Mutations in an antibody Fv against a Drosophila willistoni single domain-containing protein

Target sequence: MAEINYEIFADSDYPNQCVLRTPERGVNVVIDNGQSRRHPSKCSEIVCGRNGWALVYSCNPRSPPDGCEFTDYINFNASYPKCCKRALKCNDVKSNDS

Starting Fv: VH: QVQLQESGPGLVKPSETLSLTCTVSGGPLLSFFSSNGWIRQPPGKGLEWIGSIFVLGITNYNPSLKSRVTISVDTSKNQFSLKMNSMTAADTAVYYCARDQETLLFKGRPALVSSIDYWGQGTLVTVSS VL: QSALTQPPSVSGAPGQRVAISCTGSSANTRGRAYIHWYQQLPRTAPKLLIYGNDKRPSGVPDRFSGSQSGTSASLVITGLQPEDEADYFCQSYYKGSPDPVFGTGTKVTVL

A model of the two together, with the target as the first chain:
Amino acid sequence: MAEINYEIFADSDYPNQCVLRTPERGVNVVIDNGQSRRHPSKCSEIVCGRNGWALVYSCNPRSPPDGCEFTDYINFNASYPKCCKRALKCNDVKSNDS
Amino acid sequence: QVQLQESGPGLVKPSETLSLTCTVSGGPLLSFFSSNGWIRQPPGKGLEWIGSIFVLGITNYNPSLKSRVTISVDTSKNQFSLKMNSMTAADTAVYYCARDQETLLFKGRPALVSSIDYWGQGTLVTVSS
Amino acid sequence: QSALTQPPSVSGAPGQRVAISCTGSSANTRGRAYIHWYQQLPRTAPKLLIYGNDKRPSGVPDRFSGSQSGTSASLVITGLQPEDEADYFCQSYYKGSPDPVFGTGTKVTVL
């Protein structure tokens, strides 16, 4: 299951679009209403609705199993949700995110 | 089920202000998945969008009408309203209140798709000369 | 701001197939826009018939179908029936705007 949140990406220069800005470049991604795009720096999907409001799908915010901790993303550059898998470090053996 | 009902006068004098109200029943007035608005249809002609209102008072108006249109809400009555100033004979039309719904579709990637799912019955507004 | 273009009328005999085109400029229906269709029976309000190019709401018969390719969309009615005599409008949104744009409308006549 994904975590789903509403977020505001409104920008007056880009009416009815979702705009993501980065400190390095200013405007990085512009998404039309009714379209979706992978977030440029997170494993998430931005689903642009009206007036710059969006649904943001993120990876399931699960805690690791007892005796384990999450480590690196297995394939961060993959499309959402394939990018969500993280390696586990448990006791003696590292395993895939369940 | 959401239902919309227009109310207001059917006759307006030239230069005066049209005031219409739409009562929403069977659901909330405002939601993040919907936008309420007004559409008109002159007799024998096509449909013209007038404007809409979304959560937090966000409004959008047809640029050709924007200078004389105001859409507002009354949450205590579950109603939204249209005021249109400076009416002329060219404004004679059937006026519909309408509700635009976003539906989440999955086809590879998720998408939010808006369509106008709910319409009032319409009210004829005649501008007498 | 241009409307979506539809033929002003089409006709067919009962049982026949009719198709209604809906064409916009790249500014109006640019690539990824969704097209919706509304049926307006005489002296009634429009009713959503097809949404998202090809989806039928509950209660709409499967003889109505929609498709979209490029800047053009089509509504097809198969097995035409007398009660299908109505005006049909396509609708989409302007790029960069939450403003709906309607087609010019098509009157379907059942012969």

The site on the target, a single domain-containing protein from Drosophila willistoni, lay mostly on strands. It combined hydrophobic side chains (Tyr6, Val47, Trp53, Leu55) with polar and charged ones (Asn16, Ser36, Glu45, Arg50). In the starting design, CDR-H1 and CDR-H2 met Trp53, CDR-H3 reached from Arg50 to Glu45, and the light chain touched Asn16 and Gln35.

Binder residues are marked HC (heavy chain) or LC (light chain), and unmarked residues are the target's. Numbering is sequential along each chain rather than by an antibody scheme. All structures and binding outcomes here were computed, and none came from an assay.

1. HC L56N seemed to help predicted binding, and this mutant replaced the starting design as the current lead. HC Leu56 had rested against Trp53, which the more polar asparagine only grazed. Elsewhere, HC Glu102 gained a hydrogen bond to Asn33 and LC Arg30 a salt bridge to Asp32, while hydrogen bonds to Asn51 and Asn16 were lost. The benefit may therefore have been indirect.

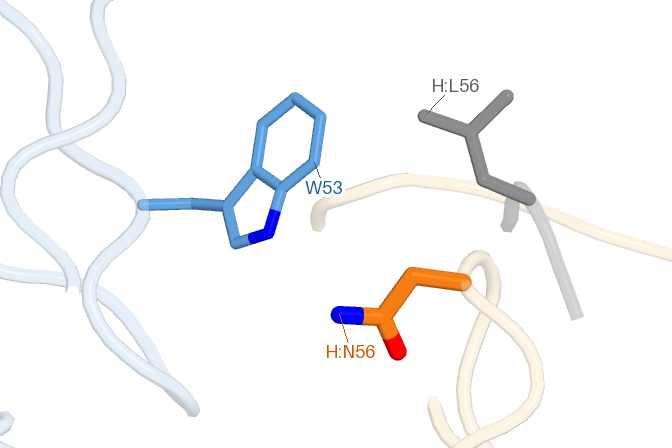
HC L56N beside Trp53, with the old side chain in gray, the new one in orange and the target in blue. In every panel, a dashed line is a polar contact in that particular model; some don't hold up in repeat predictions, and the text doesn't count them.

2. Owing to HC F33L + HC F54L, the complex was predicted to weaken greatly. HC Phe33 had lain against Tyr6 and Leu55, and HC Phe54 against Arg50, Asn51 and Trp53. The mutant could not be placed reliably on the target. Leucine is hydrophobic but lacks a flat ring, so shape may have mattered at one or both positions.

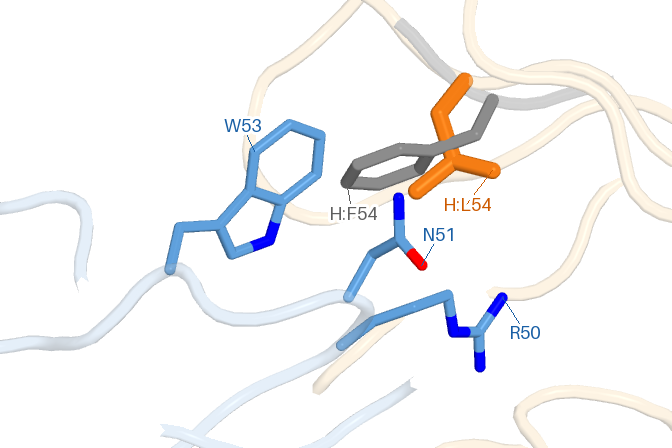
HC F54L with Arg50, Asn51 and Trp53.

3. There was reason to expect that HC S114Y made binding weaker. HC Ser114 had hydrogen-bonded to Arg50, whereas the tyrosine leaned on that residue and bonded to Asn33. Despite some new contacts elsewhere, HC Phe33 lost Leu55 and HC Phe54 lost Asn51 and Trp53, suggesting that the added bulk disturbed the wider fit.

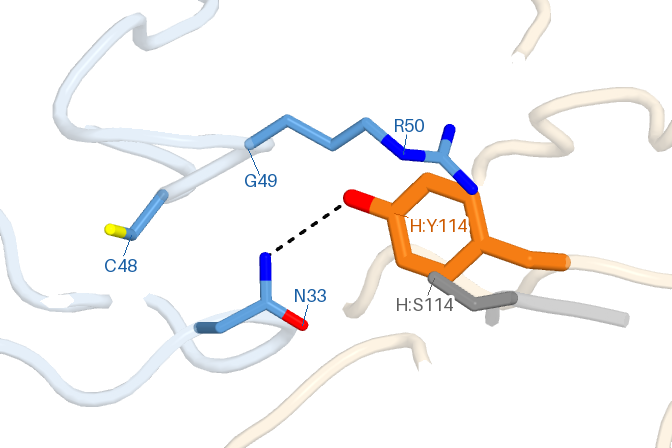
HC S114Y with Asn33, Cys48, Gly49 and Arg50.

4. The modelled grip of the HC P110S + LC P98Q mutant loosened sharply. HC Pro110 had sat on Val47 with its backbone hydrogen-bonded to Ser36, and LC Pro98 had touched Asn16. No trustworthy pose emerged. Proline restricts the backbone, so replacing two may have cost loop shape as well as contact.

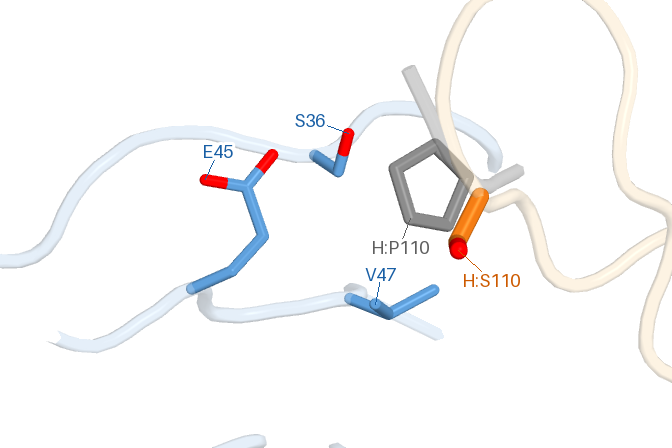
HC P110S with Ser36, Glu45 and Val47.

5. Introducing HC S34R + LC R30F decreased the binder's predicted affinity. HC residue 34 only brushed Arg50 before and after, while LC Phe30 gave up the salt bridge to Asp32 and found no lasting contact. Losing that charge pair, or bringing a positive charge near Arg50, could explain the result. Ring contacts with Tyr6 and Trp53 were also lost.

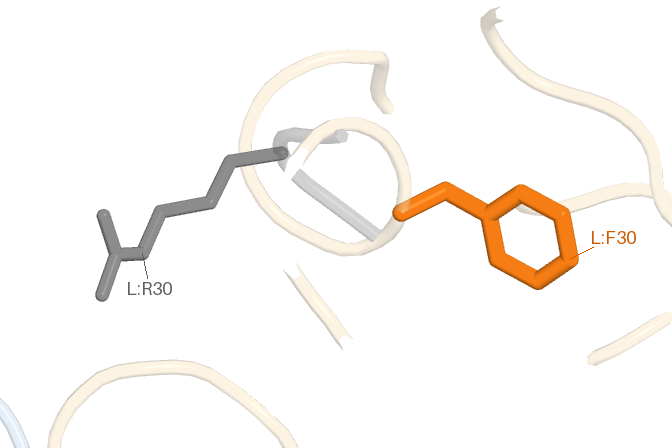
LC R30F, with the old binder laid onto the new pose and no target residue near enough to draw.

6. After HC F54L + HC E102M, the binder was predicted to bind far more loosely. HC Glu102 had formed a salt bridge with Arg50 and hydrogen bonds to its backbone and to Asn33, which uncharged methionine is ill suited to replace. The mutant had no dependable pose, and because the HC Phe54 ring went too, neither mutation could be blamed alone.

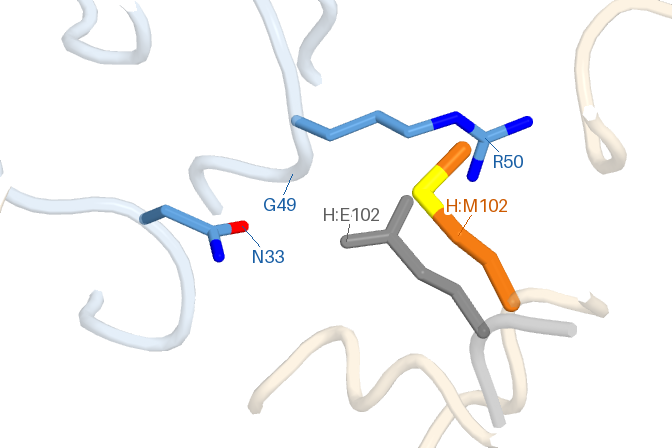
HC E102M with Asn33, Gly49 and Arg50.

7. HC P110T + LC P98N seemed to hurt predicted binding badly. As in mutant 4, the prolines that had met Ser36, Val47 and Asn16 gave way to polar residues, and the binder's placement became uncertain. At least one proline appeared hard to replace, though these pairs could not show which.

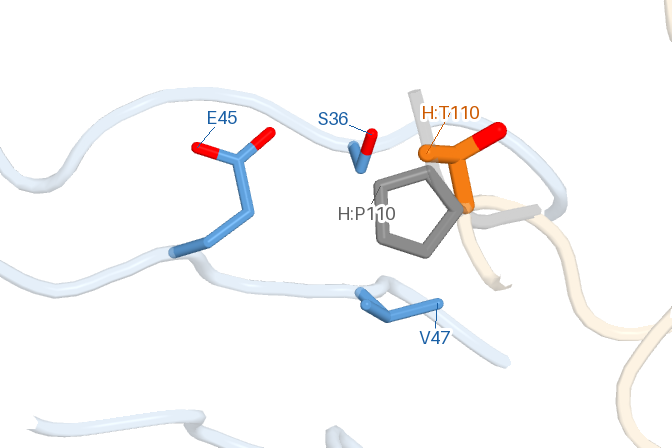
HC P110T with Ser36, Glu45 and Val47.

8. Owing to HC F32P + LC P98N, the modelled complex strengthened, and both mutations joined the current lead. HC Phe32 had touched Trp53, whereas the proline met both Trp53 and Tyr6, and neighbouring HC Phe33 added Trp53 and Ala54. LC Asn98 traded packing against Asn16 for a hydrogen bond to Asn33, a plausible use of an amide in this polar region. Since LC P98N was accommodated here, HC P110T became the likelier culprit in mutant 7.

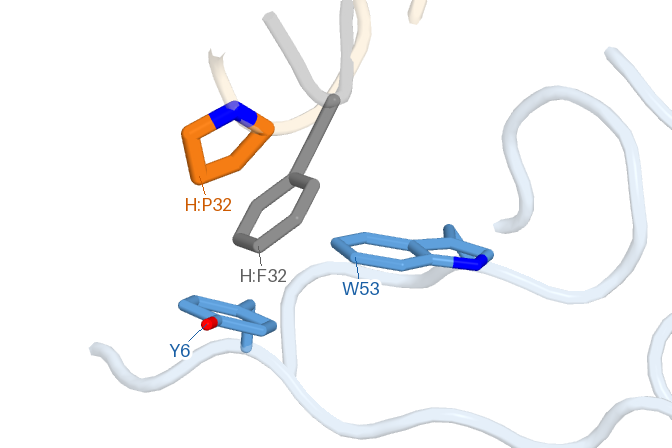
HC F32P with Tyr6 and Trp53.

9. There was reason to expect that HC F33G + HC R109P made binding weaker. HC Phe33 had covered Tyr6, Trp53, Ala54 and Leu55, while glycine offered only a backbone hydrogen bond to Arg50. HC Pro109 lost the arginine's salt bridge to Glu45 and hydrogen bond to Ser36. Either the hydrophobic loss or the polar one could have been responsible.

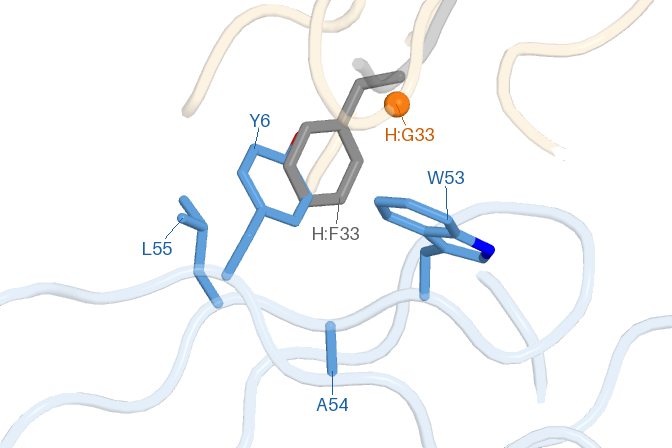
HC F33G with Tyr6, Trp53, Ala54 and Leu55.

10. The computed grip of the HC F33G + LC N98T mutant loosened greatly. This time HC Gly33 made no stable contact, and LC Thr98 rested against Arg50 without the hydrogen bond to Asn33. HC Phe54 also left Trp53 and HC Leu104 left Leu55, so poorer coverage of the hydrophobic patch probably contributed.

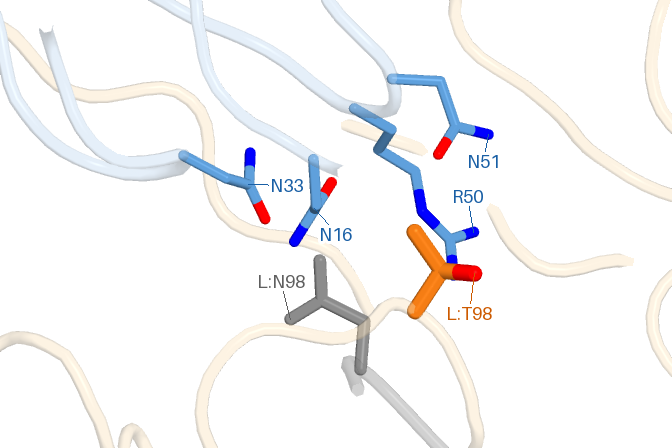
LC N98T with Asn16, Asn33, Arg50 and Asn51.

11. Introducing LC G96D + LC N98S left predicted affinity about unchanged, and the current lead was kept. LC Asp96 preserved the glycine's backbone hydrogen bond to Asn16. LC Ser98 still bonded to Asn33 and added bonds to Asn16 and Arg50. Serine appeared to be an adequate stand-in for asparagine, although the extra bonds brought no evident net gain.

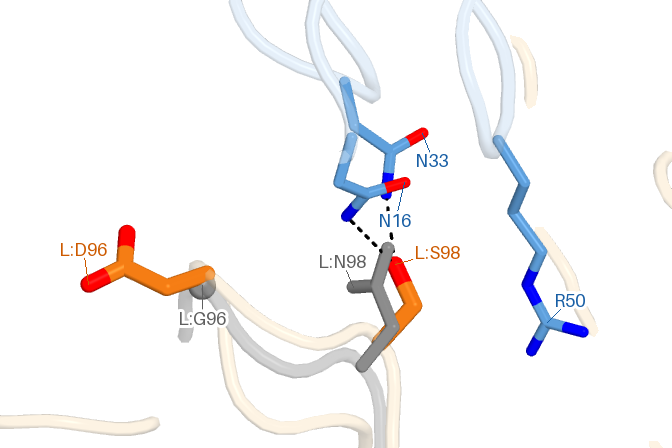
LC G96D + LC N98S with Asn16, Asn33 and Arg50.

12. After HC N60D + HC A111V, the binder was predicted to bind tighter, and it became the current lead. HC residue 60 had no persistent contact in either form, and HC Val111, like the alanine, merely skimmed Gly34 and Val47, now also Ser36. These contacts did not explain the gain. It may have come from a small repositioning, as HC Pro110 reached Tyr57 and LC Tyr93 hydrogen-bonded to Arg50.

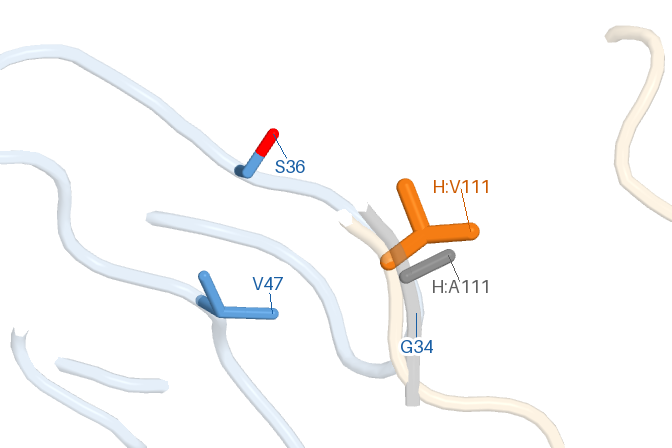
HC A111V with Gly34, Ser36 and Val47.

13. HC P110N + LC N98W seemed to hurt predicted binding severely. HC Asn110 kept Ser36 and Val47 and bonded to Glu45, but lost Tyr57. LC Asn98 had by now been hydrogen-bonding to Asn16, Asn33 and Arg50; tryptophan lay against them but bonded only to Asn33. HC Leu104 also came away from Leu55 and Tyr57. A less rigid CDR-H3, crowding by tryptophan, or both may have been the cause.

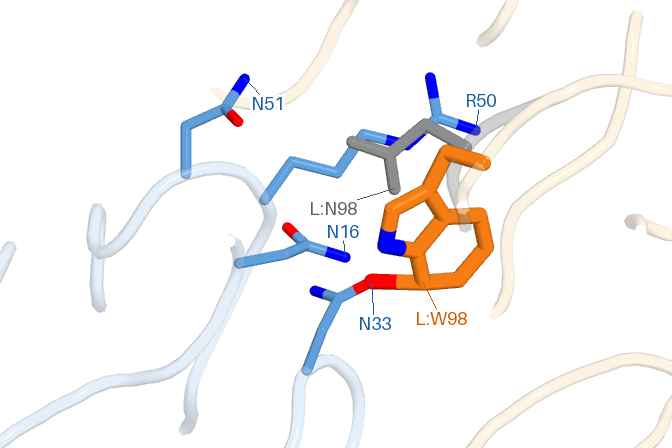
LC N98W with Asn16, Asn33, Arg50 and Asn51.

14. Owing to HC F33M, the complex was predicted to weaken. Methionine kept Tyr6 and Leu55 but lost Trp53 and Ala54, and HC Leu104 again left Leu55 and Tyr57. A regained salt bridge between HC Glu102 and Arg50 did not compensate. This single mutation suggested that a flexible hydrophobic chain could not cover the patch as well as a broad ring.

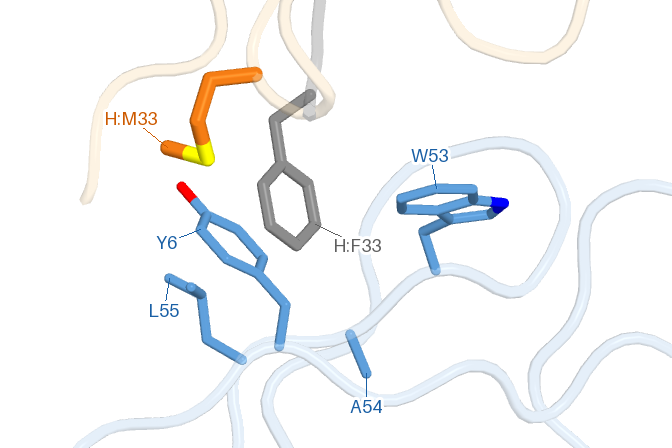
HC F33M with Tyr6, Trp53, Ala54 and Leu55.

15. There was reason to expect that HC D100L + HC R109E made binding much weaker. HC Asp100 had paired with Arg50, and HC Arg109 with Glu45. One charge was removed and the other reversed, and no reliable pose was found. Loss of the salt bridges, perhaps with repulsion from Glu45, was a likely explanation.

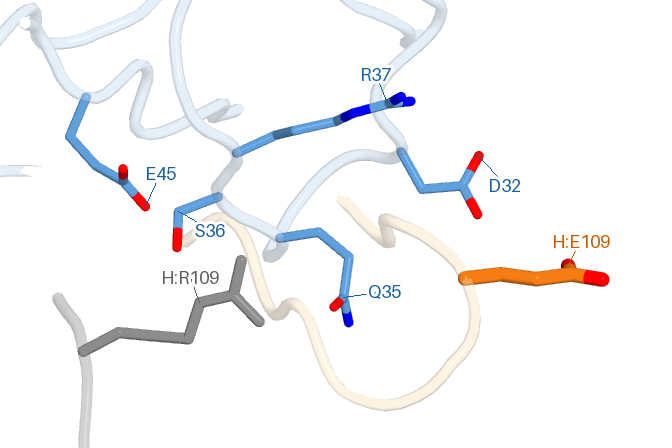
HC R109E, with the mutant laid onto the earlier design's pose, shown with Asp32, Gln35, Ser36, Arg37 and Glu45.

The best design overall was mutant 12, carrying HC F32P + HC L56N + HC N60D + HC A111V + LC P98N. It was predicted to bind far better than the starting Fv, with moderate confidence in the modelled interface.

Final Fv: VH: QVQLQESGPGLVKPSETLSLTCTVSGGPLLSPFSSNGWIRQPPGKGLEWIGSIFVNGITDYNPSLKSRVTISVDTSKNQFSLKMNSMTAADTAVYYCARDQETLLFKGRPVLVSSIDYWGQGTLVTVSS VL: QSALTQPPSVSGAPGQRVAISCTGSSANTRGRAYIHWYQQLPRTAPKLLIYGNDKRPSGVPDRFSGSQSGTSASLVITGLQPEDEADYFCQSYYKGSNDPVFGTGTKVTVL

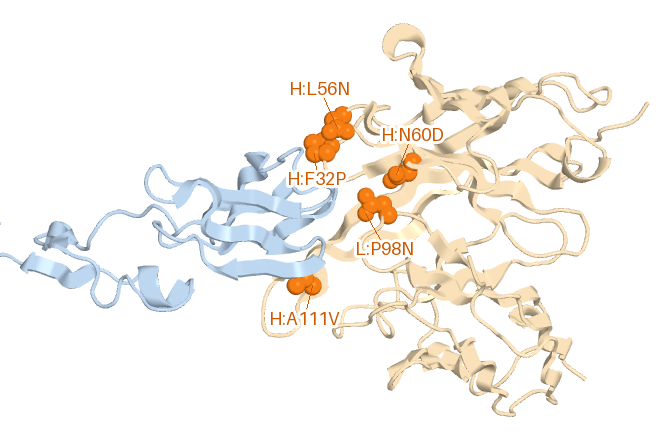
The final complex, with the target in pale blue, the binder in pale orange and the side chains that differ from the start as orange spheres.

For this target, the predictions favored an aromatic ring at HC 33 over Tyr6, Trp53, Ala54 and Leu55, and a small hydrogen-bonding side chain at HC 114 beside Arg50. Asparagine was preferred to leucine at HC 56. Each of these preferences was supported by a single mutation.

Paired mutations gave less direct support for the rest. They favored surrounding Arg50 with the acids HC Asp100 and HC Glu102, the ring of HC Phe54, and asparagine or serine at LC 98. They also favored a positive charge at HC 109 facing Glu45, proline at HC 110 on Val47 and Tyr57, and possibly proline at HC 32. The changes to avoid, by these predictions, were removing the rings at HC 33 and HC 54, replacing HC Pro110, neutralizing or reversing the paired charges, and placing bulky aromatics at HC 114 or LC 98.